The target was Skp, a bacterial chaperone that protects unfolded outer membrane proteins. The binding site lay on its helices and mixed charged and hydrophobic side chains.

Target sequence: MRSIWLGFFCLLLYGSQATAADFKVGYVQVDKLLQEAPQTAETGKKLEKEFSPRSLELDKLQKQIRDLESQLDHDRATSMTEAERRQKERQLNNSRLEFQSKQRELREDINLRKNEELALLQERINKAVQTVAESEGYDLVAYSGVAYASKRIDITDKVLKLLGKK

Starting nanobody sequence: EVQLVESGGGLVQPGRSLTLSCAASGFTFDGYIMGWYRQAPGKQRELVAAIYGSLKDYIDSVRGRFTISRDNAKNSIYLQMNSLRPEDTALYYCARMSLFGMGLGSANYWGQGTQVTVSS

Predicted complex (target, then binder):
């Protein structure tokens, strides 16, 4: 009789201690951080400066192509020989192929550099999120797979403010 | 807040020219990809031209007729539209485009638009 009563009381106490702990859950809009962080604009300026010489080379080559196109259109009244026309058409075709090749290479190199810088920026954002979460007692911060989050749990602006402090 | 204000649209005859302007504010203008989009009645919004520093790109239907340019000192981009055709009739939007993504990316901000109507 006493043993059954003590066992039932212990199970009730143990069951009460098994109630779910409160979690403080936060939410962060990583896309907004990537778009609005001051480091994003800094990265964009760095990459533009890095690729500017190659971009200007392409602009020059495109102007040369337009000059050849104009020469082939404008010479109707003072006709070119057929040989001269074919030579300029070959030059134009070769210049177009060079432009397409160099433009593709530049885009590929820009994309590679953007991906490298994105990885660095994501690491910086993750550290800033962790700092805000720890200082405000969040147990979990979700960044994707969320159908709804209230403004009360959205820490995006706090993280963005921290990123602005450098 | 990010603000993009387009101007310079109007009604023009085929074969004429227009220059669109976009004034940007609320962000550090340098270092972002900027672009022009258009939306014709009953059609999806489409990219027309994009600029990143001196790098420029265009859709095929406007290549050679349209020129995008950028003035970082004025926080502005421009679209020079030459040899306009009736199929260029659309609402034209200035856009700030995502730095991170494939190619020149997709717009994440754009303005109210400016109407271009090409009609004989």
């Amino acid at each position: 009789m006493r043993s059954i009563w003590l066992g039932f009381f212990c199970l009730l106490l143990y069951g009460s201690q098994a109630t779910a702990a409160d979690f403080k859950v936060g939410y962060v809009q990583v896309d907004k951080l990537l778009q609005e962080a001051p480091q994003t604009a800094e990265t964009g300026k760095k990459l533009e400066k890095e690729f500017s010489p190659r971009s200007l080379e392409l602009d020059k080559l495109q102007k040369q192509i337009r000059d050849l196109e104009s020469q082939l259109d404008h010479d109707r009244a003072t006709s070119m020989t057929e040989a001269e026309r074919r030579q300029k058409e070959r030059q134009l075709n070769n210049s177009r192929l060079e432009f397409q090749s160099k433009q593709r290479e530049l885009r590929e190199d820009i994309n590679l550099r953007k991906n490298e810088e994105l990885a660095l920026l994501q690491e910086r954002i993750n550290k800033a999120v962790q700092t805000v979460a720890e200082s405000e007692g969040y147990d979990l911060v979700a960044y994707s797979g969320v159908a709804y989050a209230s403004k009360r749990i959205d820490i995006t602006d706090k993280v963005l403010k921290l990123l602005g402090k450098k | 807040e990010v603000q993009l204000v387009e101007s310079g649209g109007g009604l023009v005859q085929p074969g004429r020219s227009l220059t669109l302007s976009c004034a940007a504010s609320g962000f550090t203008f340098d270092g972002y990809i900027m672009g022009w989009y258009r939306q014709a009645p009953g059609k999806q919004r489409e990219l027309v031209a994009a600029i990143y520093g001196s790098l420029k790109d265009y859709i095929d239907s406007v290549r050679g007729r349209f020129t995008i340019s950028r003035d970082n000192a004025k926080n502005s981009i421009y679209l020079q539209m030459n040899s306009l055709r009736p199929e260029d009739t659309a609402l034209y939007y200035c856009a700030r485009m995502s730095l991170f993504g494939m190619g020149l990316g997709s717009a994440n901000y754009w303005g109210q638009g400016t109407q271009v109507t090409v009609s004989s």

Residues are numbered sequentially along each chain, not by an antibody scheme. All mutations were in the nanobody, whose three binding loops (CDR1, CDR2 and CDR3) each met the target. The structures and binding changes described here were computed predictions, not observations.

## Round 1

Leu55Tyr replaced a CDR2 leucine that grazed target Ser55, Leu106 and Ile110. Predicted binding improved greatly, and the variant became the template. Tyr55 rested against target Leu106 and Ile110, probably because its larger ring reached this hydrophobic patch better. Binder Lys56 also gained bonds to target Asp59 and Gln103, and binder Ser98 to target Gln35.

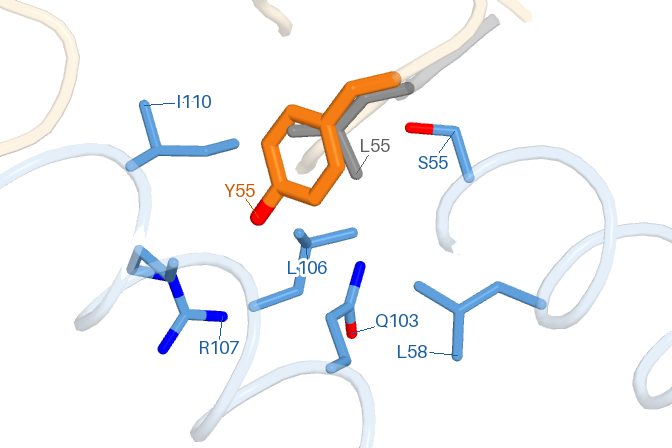
Leu55Tyr is shown with the old side chain gray, the new one orange, and target residues, including Leu106 and Ile110, blue. Here and below, any dashes link polar atoms that lie close in one sampled model; only those that persist from model to model count as bonds in the text.

## Round 2

Leu104Tyr and Gly105Glu changed two CDR3 residues that brushed target Lys114. The nanobody was predicted to bind about as before, so the template stayed. Tyr104 remained peripheral and Glu105 found no steady partner, suggesting that these positions contributed little.

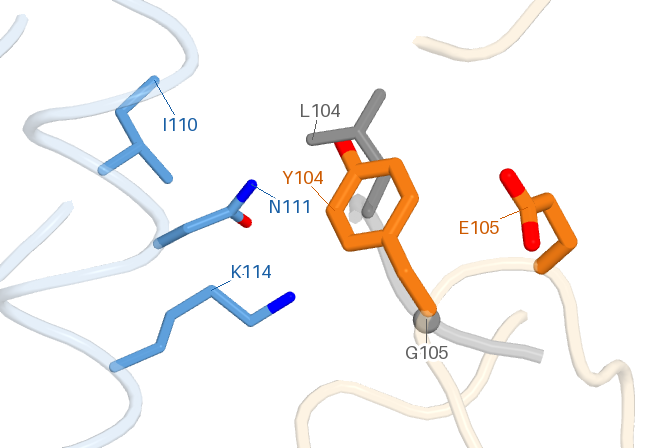
Leu104Tyr and Gly105Glu are shown with target Ile110, Asn111 and Lys114.

## Round 3

Phe100Met and Gly101Phe altered CDR3, where Phe100 lay against target Lys114, Glu117, Leu118 and Leu121, and Gly101 skimmed Asn111 and Lys114. Predicted affinity fell far below the template's. Met100 kept only target Leu118, and Phe101 made little contact. Losing the ring at 100 may have hurt, though neither mutation was tested alone.

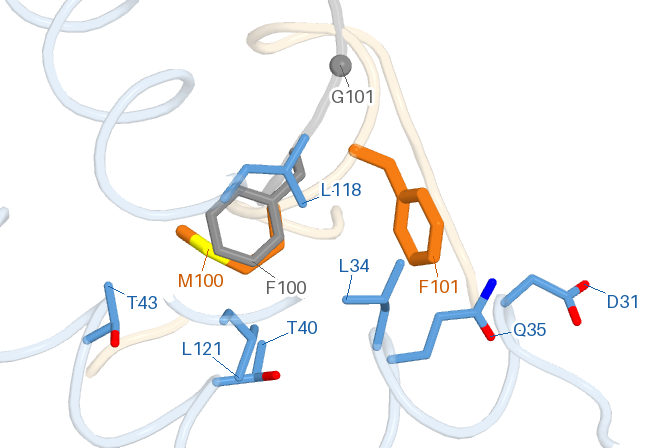
Phe100Met and Gly101Phe are shown with target Thr40, Leu118 and Leu121.

## Round 4

Tyr55Glu replaced the ring lying on target Leu106 and Ile110. Modelled binding dropped sharply, and no reliable pose emerged. A carboxylate was probably a poor match for that hydrophobic patch.

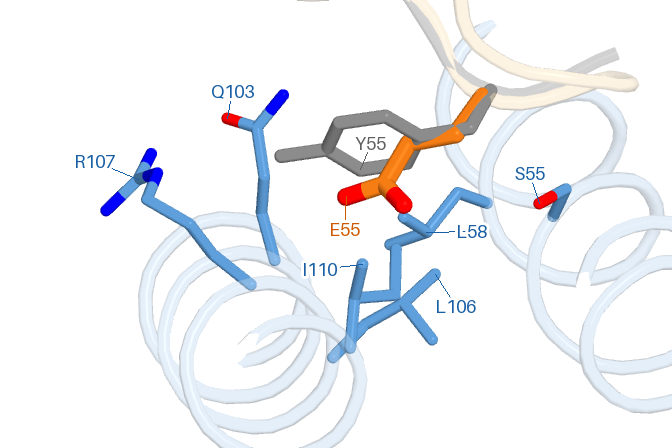
Tyr55Glu is overlaid on the earlier pose, near target Leu106 and Ile110.

## Round 5

Gly31Asp changed a CDR1 glycine loosely touching target Ala41, Gly44, Lys45 and Glu48, while Tyr55Phe removed the hydroxyl from the ring on Leu106 and Ile110. The nanobody was predicted to bind far less readily. Phe55 kept both contacts and Asp31 formed a salt bridge with target Lys45, but binder Asp30 and Tyr32 lost contacts. Either a disturbed CDR1 or the missing hydroxyl could have been responsible.

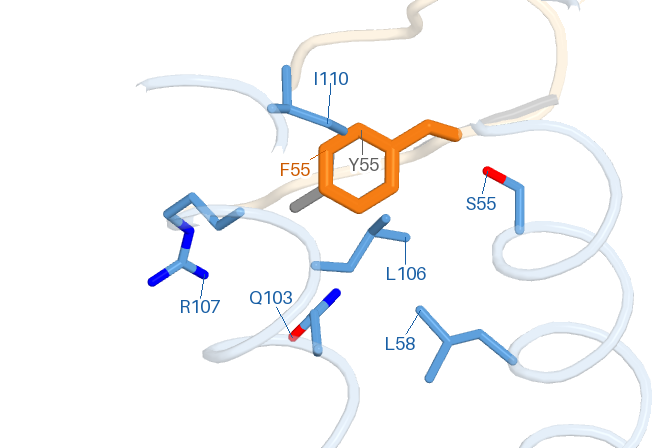
Tyr55Phe is shown with target Gln103, Leu106 and Ile110.

## Round 6

Asp30Trp enlarged a CDR1 residue resting on target Lys45. Computed affinity roughly equalled that of the template, which was kept. Trp30 spread across target Lys45, Glu48 and Lys49 and hydrogen-bonded to Glu48. Binder Tyr32 lost its bond to the target Gln35 backbone, perhaps offsetting the gain.

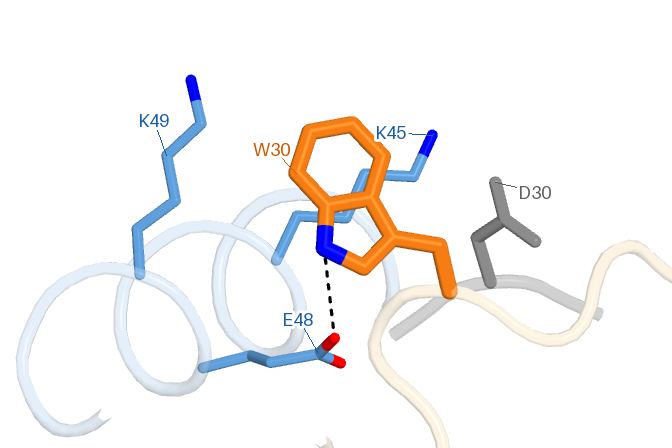
Asp30Trp is shown with target Lys45, Glu48 and Lys49.

## Round 7

Tyr52Asn and Asp57Tyr changed CDR2. Tyr52 had hydrogen-bonded to the target backbone at Gly44 and Glu48 and contacted Leu47 and Ile110; Asp57 had bonded to target Gln103 and Arg107. Predicted binding was essentially unchanged, and the template stayed. The pose differed, however, with Asn52 on target Gln35 and Tyr57 on target Glu36, so the tie said little about the original contacts.

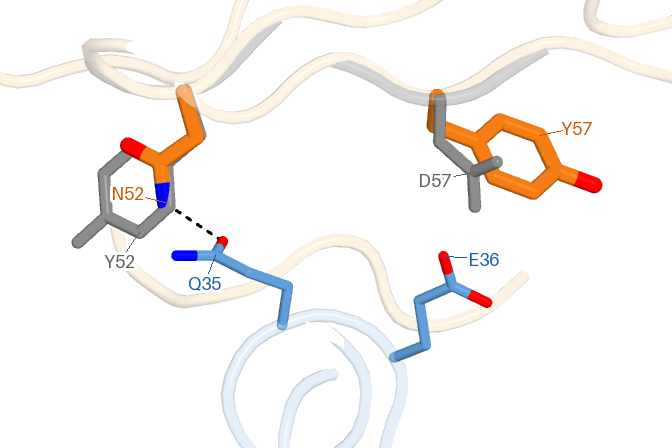
Tyr52Asn and Asp57Tyr are shown near target Gln35 and Glu36, with the old binder overlaid on the new pose.

## Round 8

Asp57Tyr alone removed the carboxylate that hydrogen-bonded to target Gln103 and paired with Arg107. The nanobody was expected to bind much less readily and could not be placed reliably. The template's pose probably depended on that salt bridge.

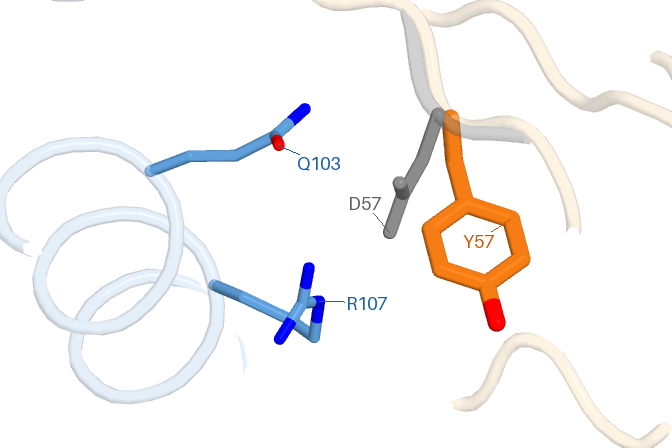
Asp57Tyr is overlaid on the earlier pose, near target Gln103 and Arg107.

## Round 9

Ser54Ile replaced a CDR2 serine that grazed target Ser52, Ser55, Leu56 and Asp59. Predicted affinity about matched the template's, and the mutation was dropped. Ile54 settled against target Ser55 and Leu56, while binder Tyr32 lost its hydrogen bond to target Gln35, possibly cancelling the benefit.

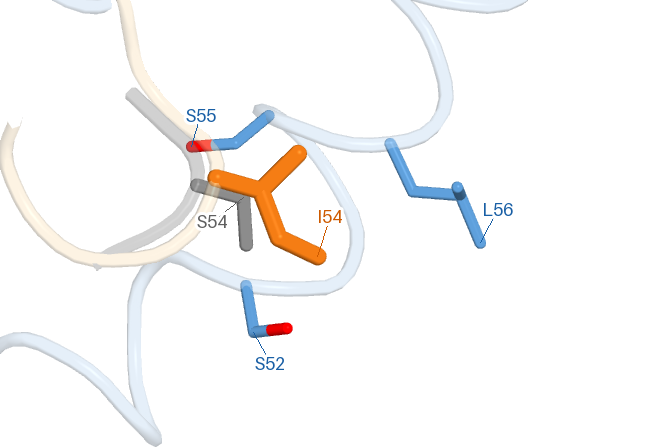
Ser54Ile is shown with target Ser52, Ser55 and Leu56.

## Round 10

Tyr55Leu took the ring off target Leu106 and Ile110, and Leu104Pro changed a residue skimming target Asn111 and Lys114. Modelled binding weakened. Leu55 made only light contact, Pro104 had no steady partner, and binder Tyr52 lost packing. Given round 1, the return to leucine probably contributed.

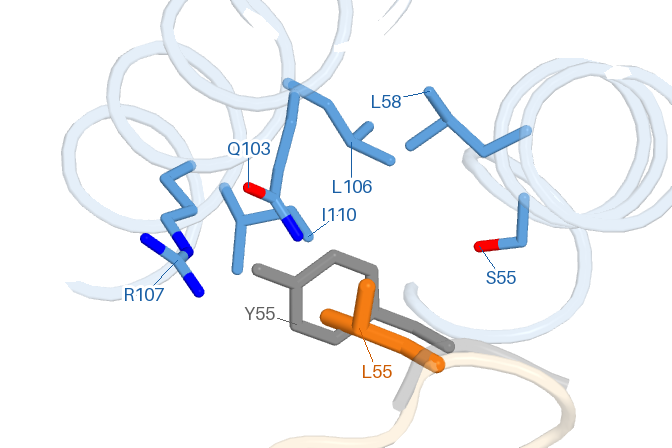
Tyr55Leu is shown with target Ser55, Leu106 and Ile110.

## Round 11

Asp57Lys reversed the charge facing target Arg107, and Ser98Phe removed a CDR3 hydroxyl bonded to target Gln35. The nanobody was predicted to bind far less readily, with no dependable pose. Charge repulsion at 57, crowding at 98, or both could explain this.

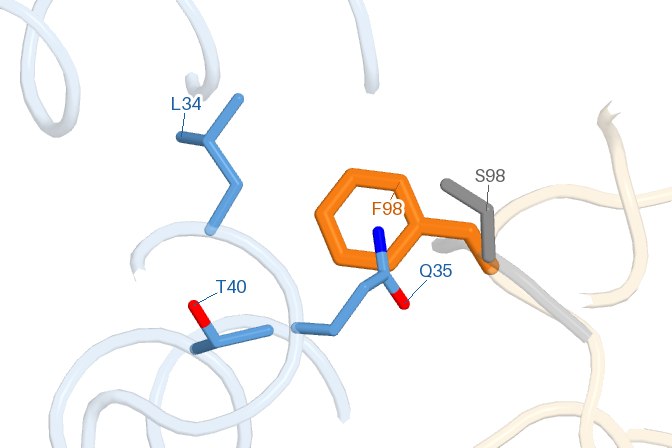
Ser98Phe is overlaid on the earlier pose, near target Leu34, Gln35 and Thr40.

## Round 12

Tyr55Leu and Ser98Asn replaced the ring on target Leu106 and Ile110 and the serine bonded to target Gln35. Computed affinity trailed the template's. Both new residues made only glancing contact, and binder Lys56 lost its bonds to target Asp59 and Gln103. This mirrored round 1, suggesting that Tyr55 helped position its neighbour.

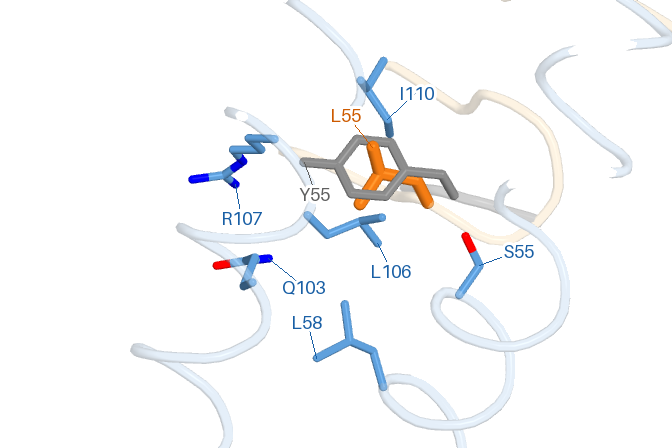
Tyr55Leu is shown with target Gln103, Leu106 and Ile110.

## Round 13

Tyr52Asn removed the tyrosine bonded to target Gly44 and Glu48, and Met97Asp changed a CDR3 residue brushing target Gln35. Predicted binding fell steeply, leaving no trustworthy pose. Asparagine may have been too short to hold the original pose, consistent with round 7, but Asp97 could also have contributed.

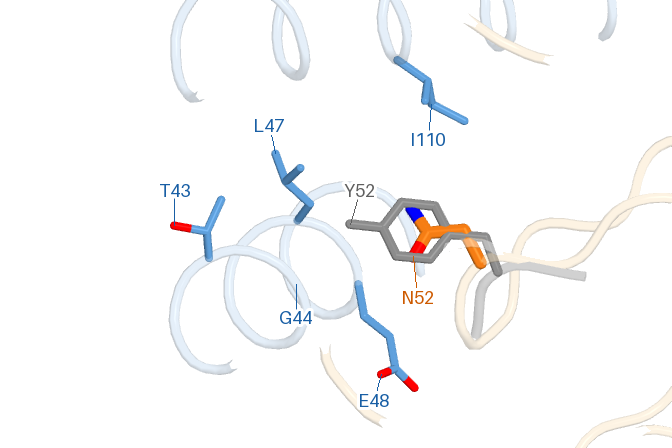
Tyr52Asn is shown with target Gly44, Leu47, Glu48 and Ile110.

## Round 14

Asp57Glu lengthened the acid bonded to target Gln103 and Arg107, and Phe100Tyr added a hydroxyl to the ring on target Lys114, Glu117, Leu118 and Leu121. The nanobody was predicted to bind more readily and became the template. Glu57 kept the salt bridge and lay along target Arg107. Tyr100 contacted target Thr40, Leu118 and Leu121, and binder Tyr55 gained target Gln103. Either mutation may have refined the fit while preserving charge or ring.

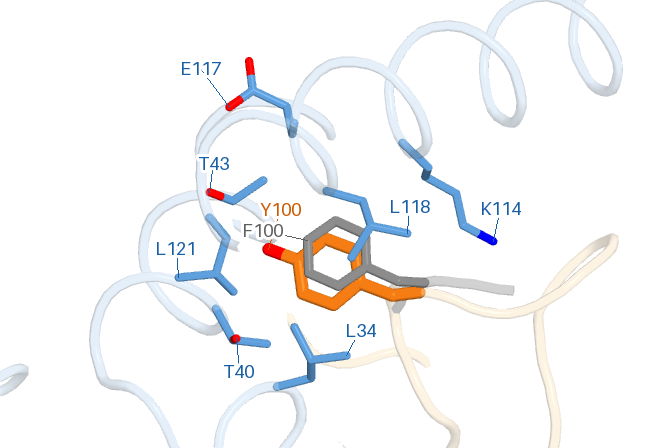
Phe100Tyr is shown with target Thr40, Leu118 and Leu121.

## Round 15

Tyr55Pro removed the ring on target Leu58, Gln103, Leu106 and Ile110, while Tyr100Phe trimmed the one on target Thr40, Leu118 and Leu121. Expected affinity fell far short of the template's, and no reliable pose was found. Proline, which restricts the backbone, was the likelier cause, since earlier templates had accommodated Phe100.

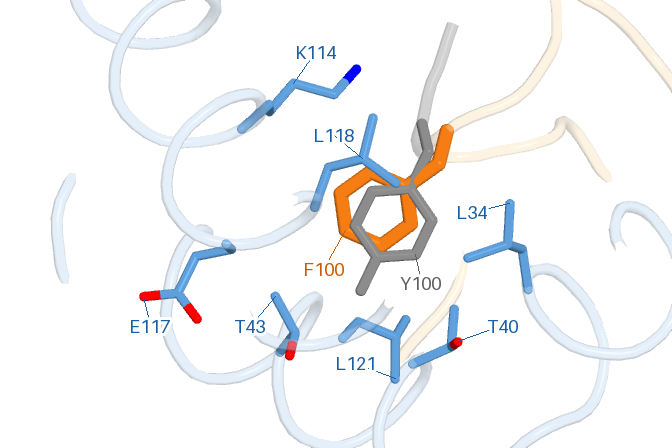
Tyr100Phe is shown with target Thr40, Leu118 and Leu121.

## Round 16

Tyr32Gln replaced a CDR1 ring resting on target Ala41, and Ser54Arg replaced the serine grazing target Leu56 and Asp59. Predicted binding improved, and this became the template. Arg54 lay against target Leu56 and formed a salt bridge with Asp59. Gln32 only brushed target Gln35, and binder Arg96, Asn108 and Tyr109 lost contacts. The new bridge plausibly outweighed those losses, though neither mutation was isolated.

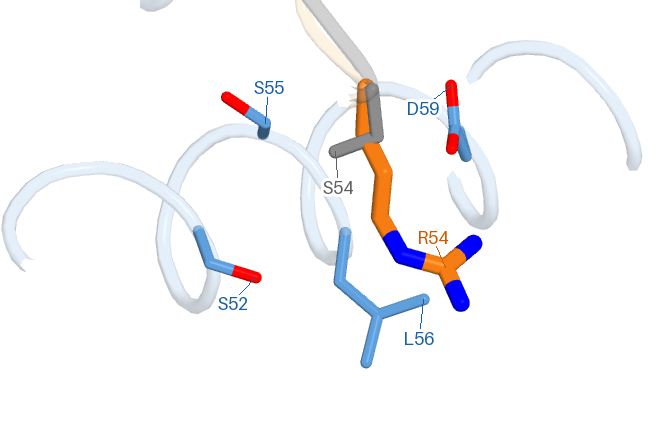
Ser54Arg is shown with target Leu56 and Asp59.

## Round 17

Gly53Arg replaced a CDR2 glycine that lightly touched target Glu48. The nanobody was predicted to bind much less readily, and its placement was uncertain. The loop may have needed glycine's small size or backbone flexibility.

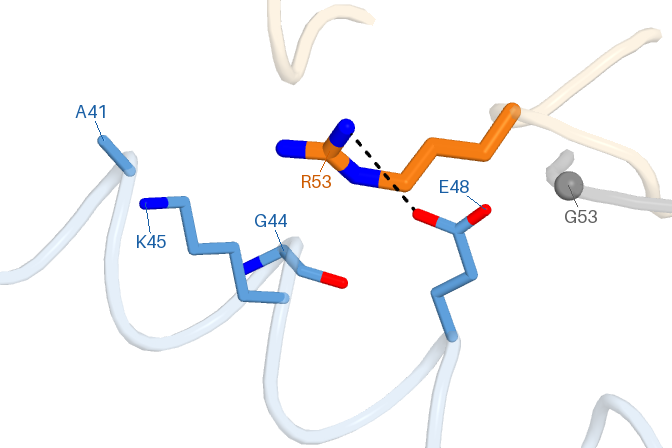
Gly53Arg is shown with target Gly44, Lys45 and Glu48.

## Final design

The best design came from round 16 and carried Tyr32Gln, Ser54Arg, Leu55Tyr, Asp57Glu and Phe100Tyr. Its predicted binding was far better than the starting nanobody's, with a confidently modelled interface.

Final sequence: EVQLVESGGGLVQPGRSLTLSCAASGFTFDGQIMGWYRQAPGKQRELVAAIYGRYKEYIDSVRGRFTISRDNAKNSIYLQMNSLRPEDTALYYCARMSLYGMGLGSANYWGQGTQVTVSS

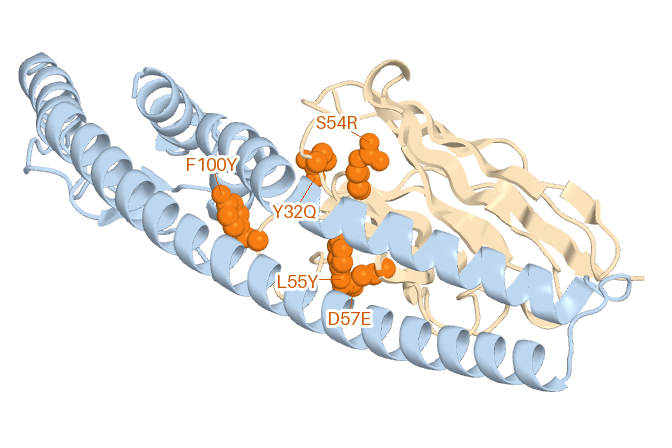
The final complex is shown with the target pale blue, the nanobody pale orange, and side chains that differ from the start as orange spheres.

The predictions favored an interface built around CDR2. Tyrosine at binder position 55 covered target Leu106 and Ile110 and gave the only gain traced to a single mutation. Binder Tyr52 bonded to the target backbone at Gly44 and Glu48. Complementary charges flanked these rings: an acid at 57 for target Arg107, and basic residues at 54 and 56 for target Asp59. In CDR3, the favored designs kept an aromatic residue at 100 against target Leu118 and Leu121, with the nearby backbone bonding to target Lys114.

The predictions argued against leucine or glutamate at binder position 55, losing the acid at 57 in this pose, and arginine in place of Gly53. Paired mutations also cast doubt on phenylalanine or proline at 55 and on removing the rings at 52 and 100. Extra bulk at 30, 54 or 104 brought no predicted gain in the form of tryptophan, isoleucine or tyrosine, respectively.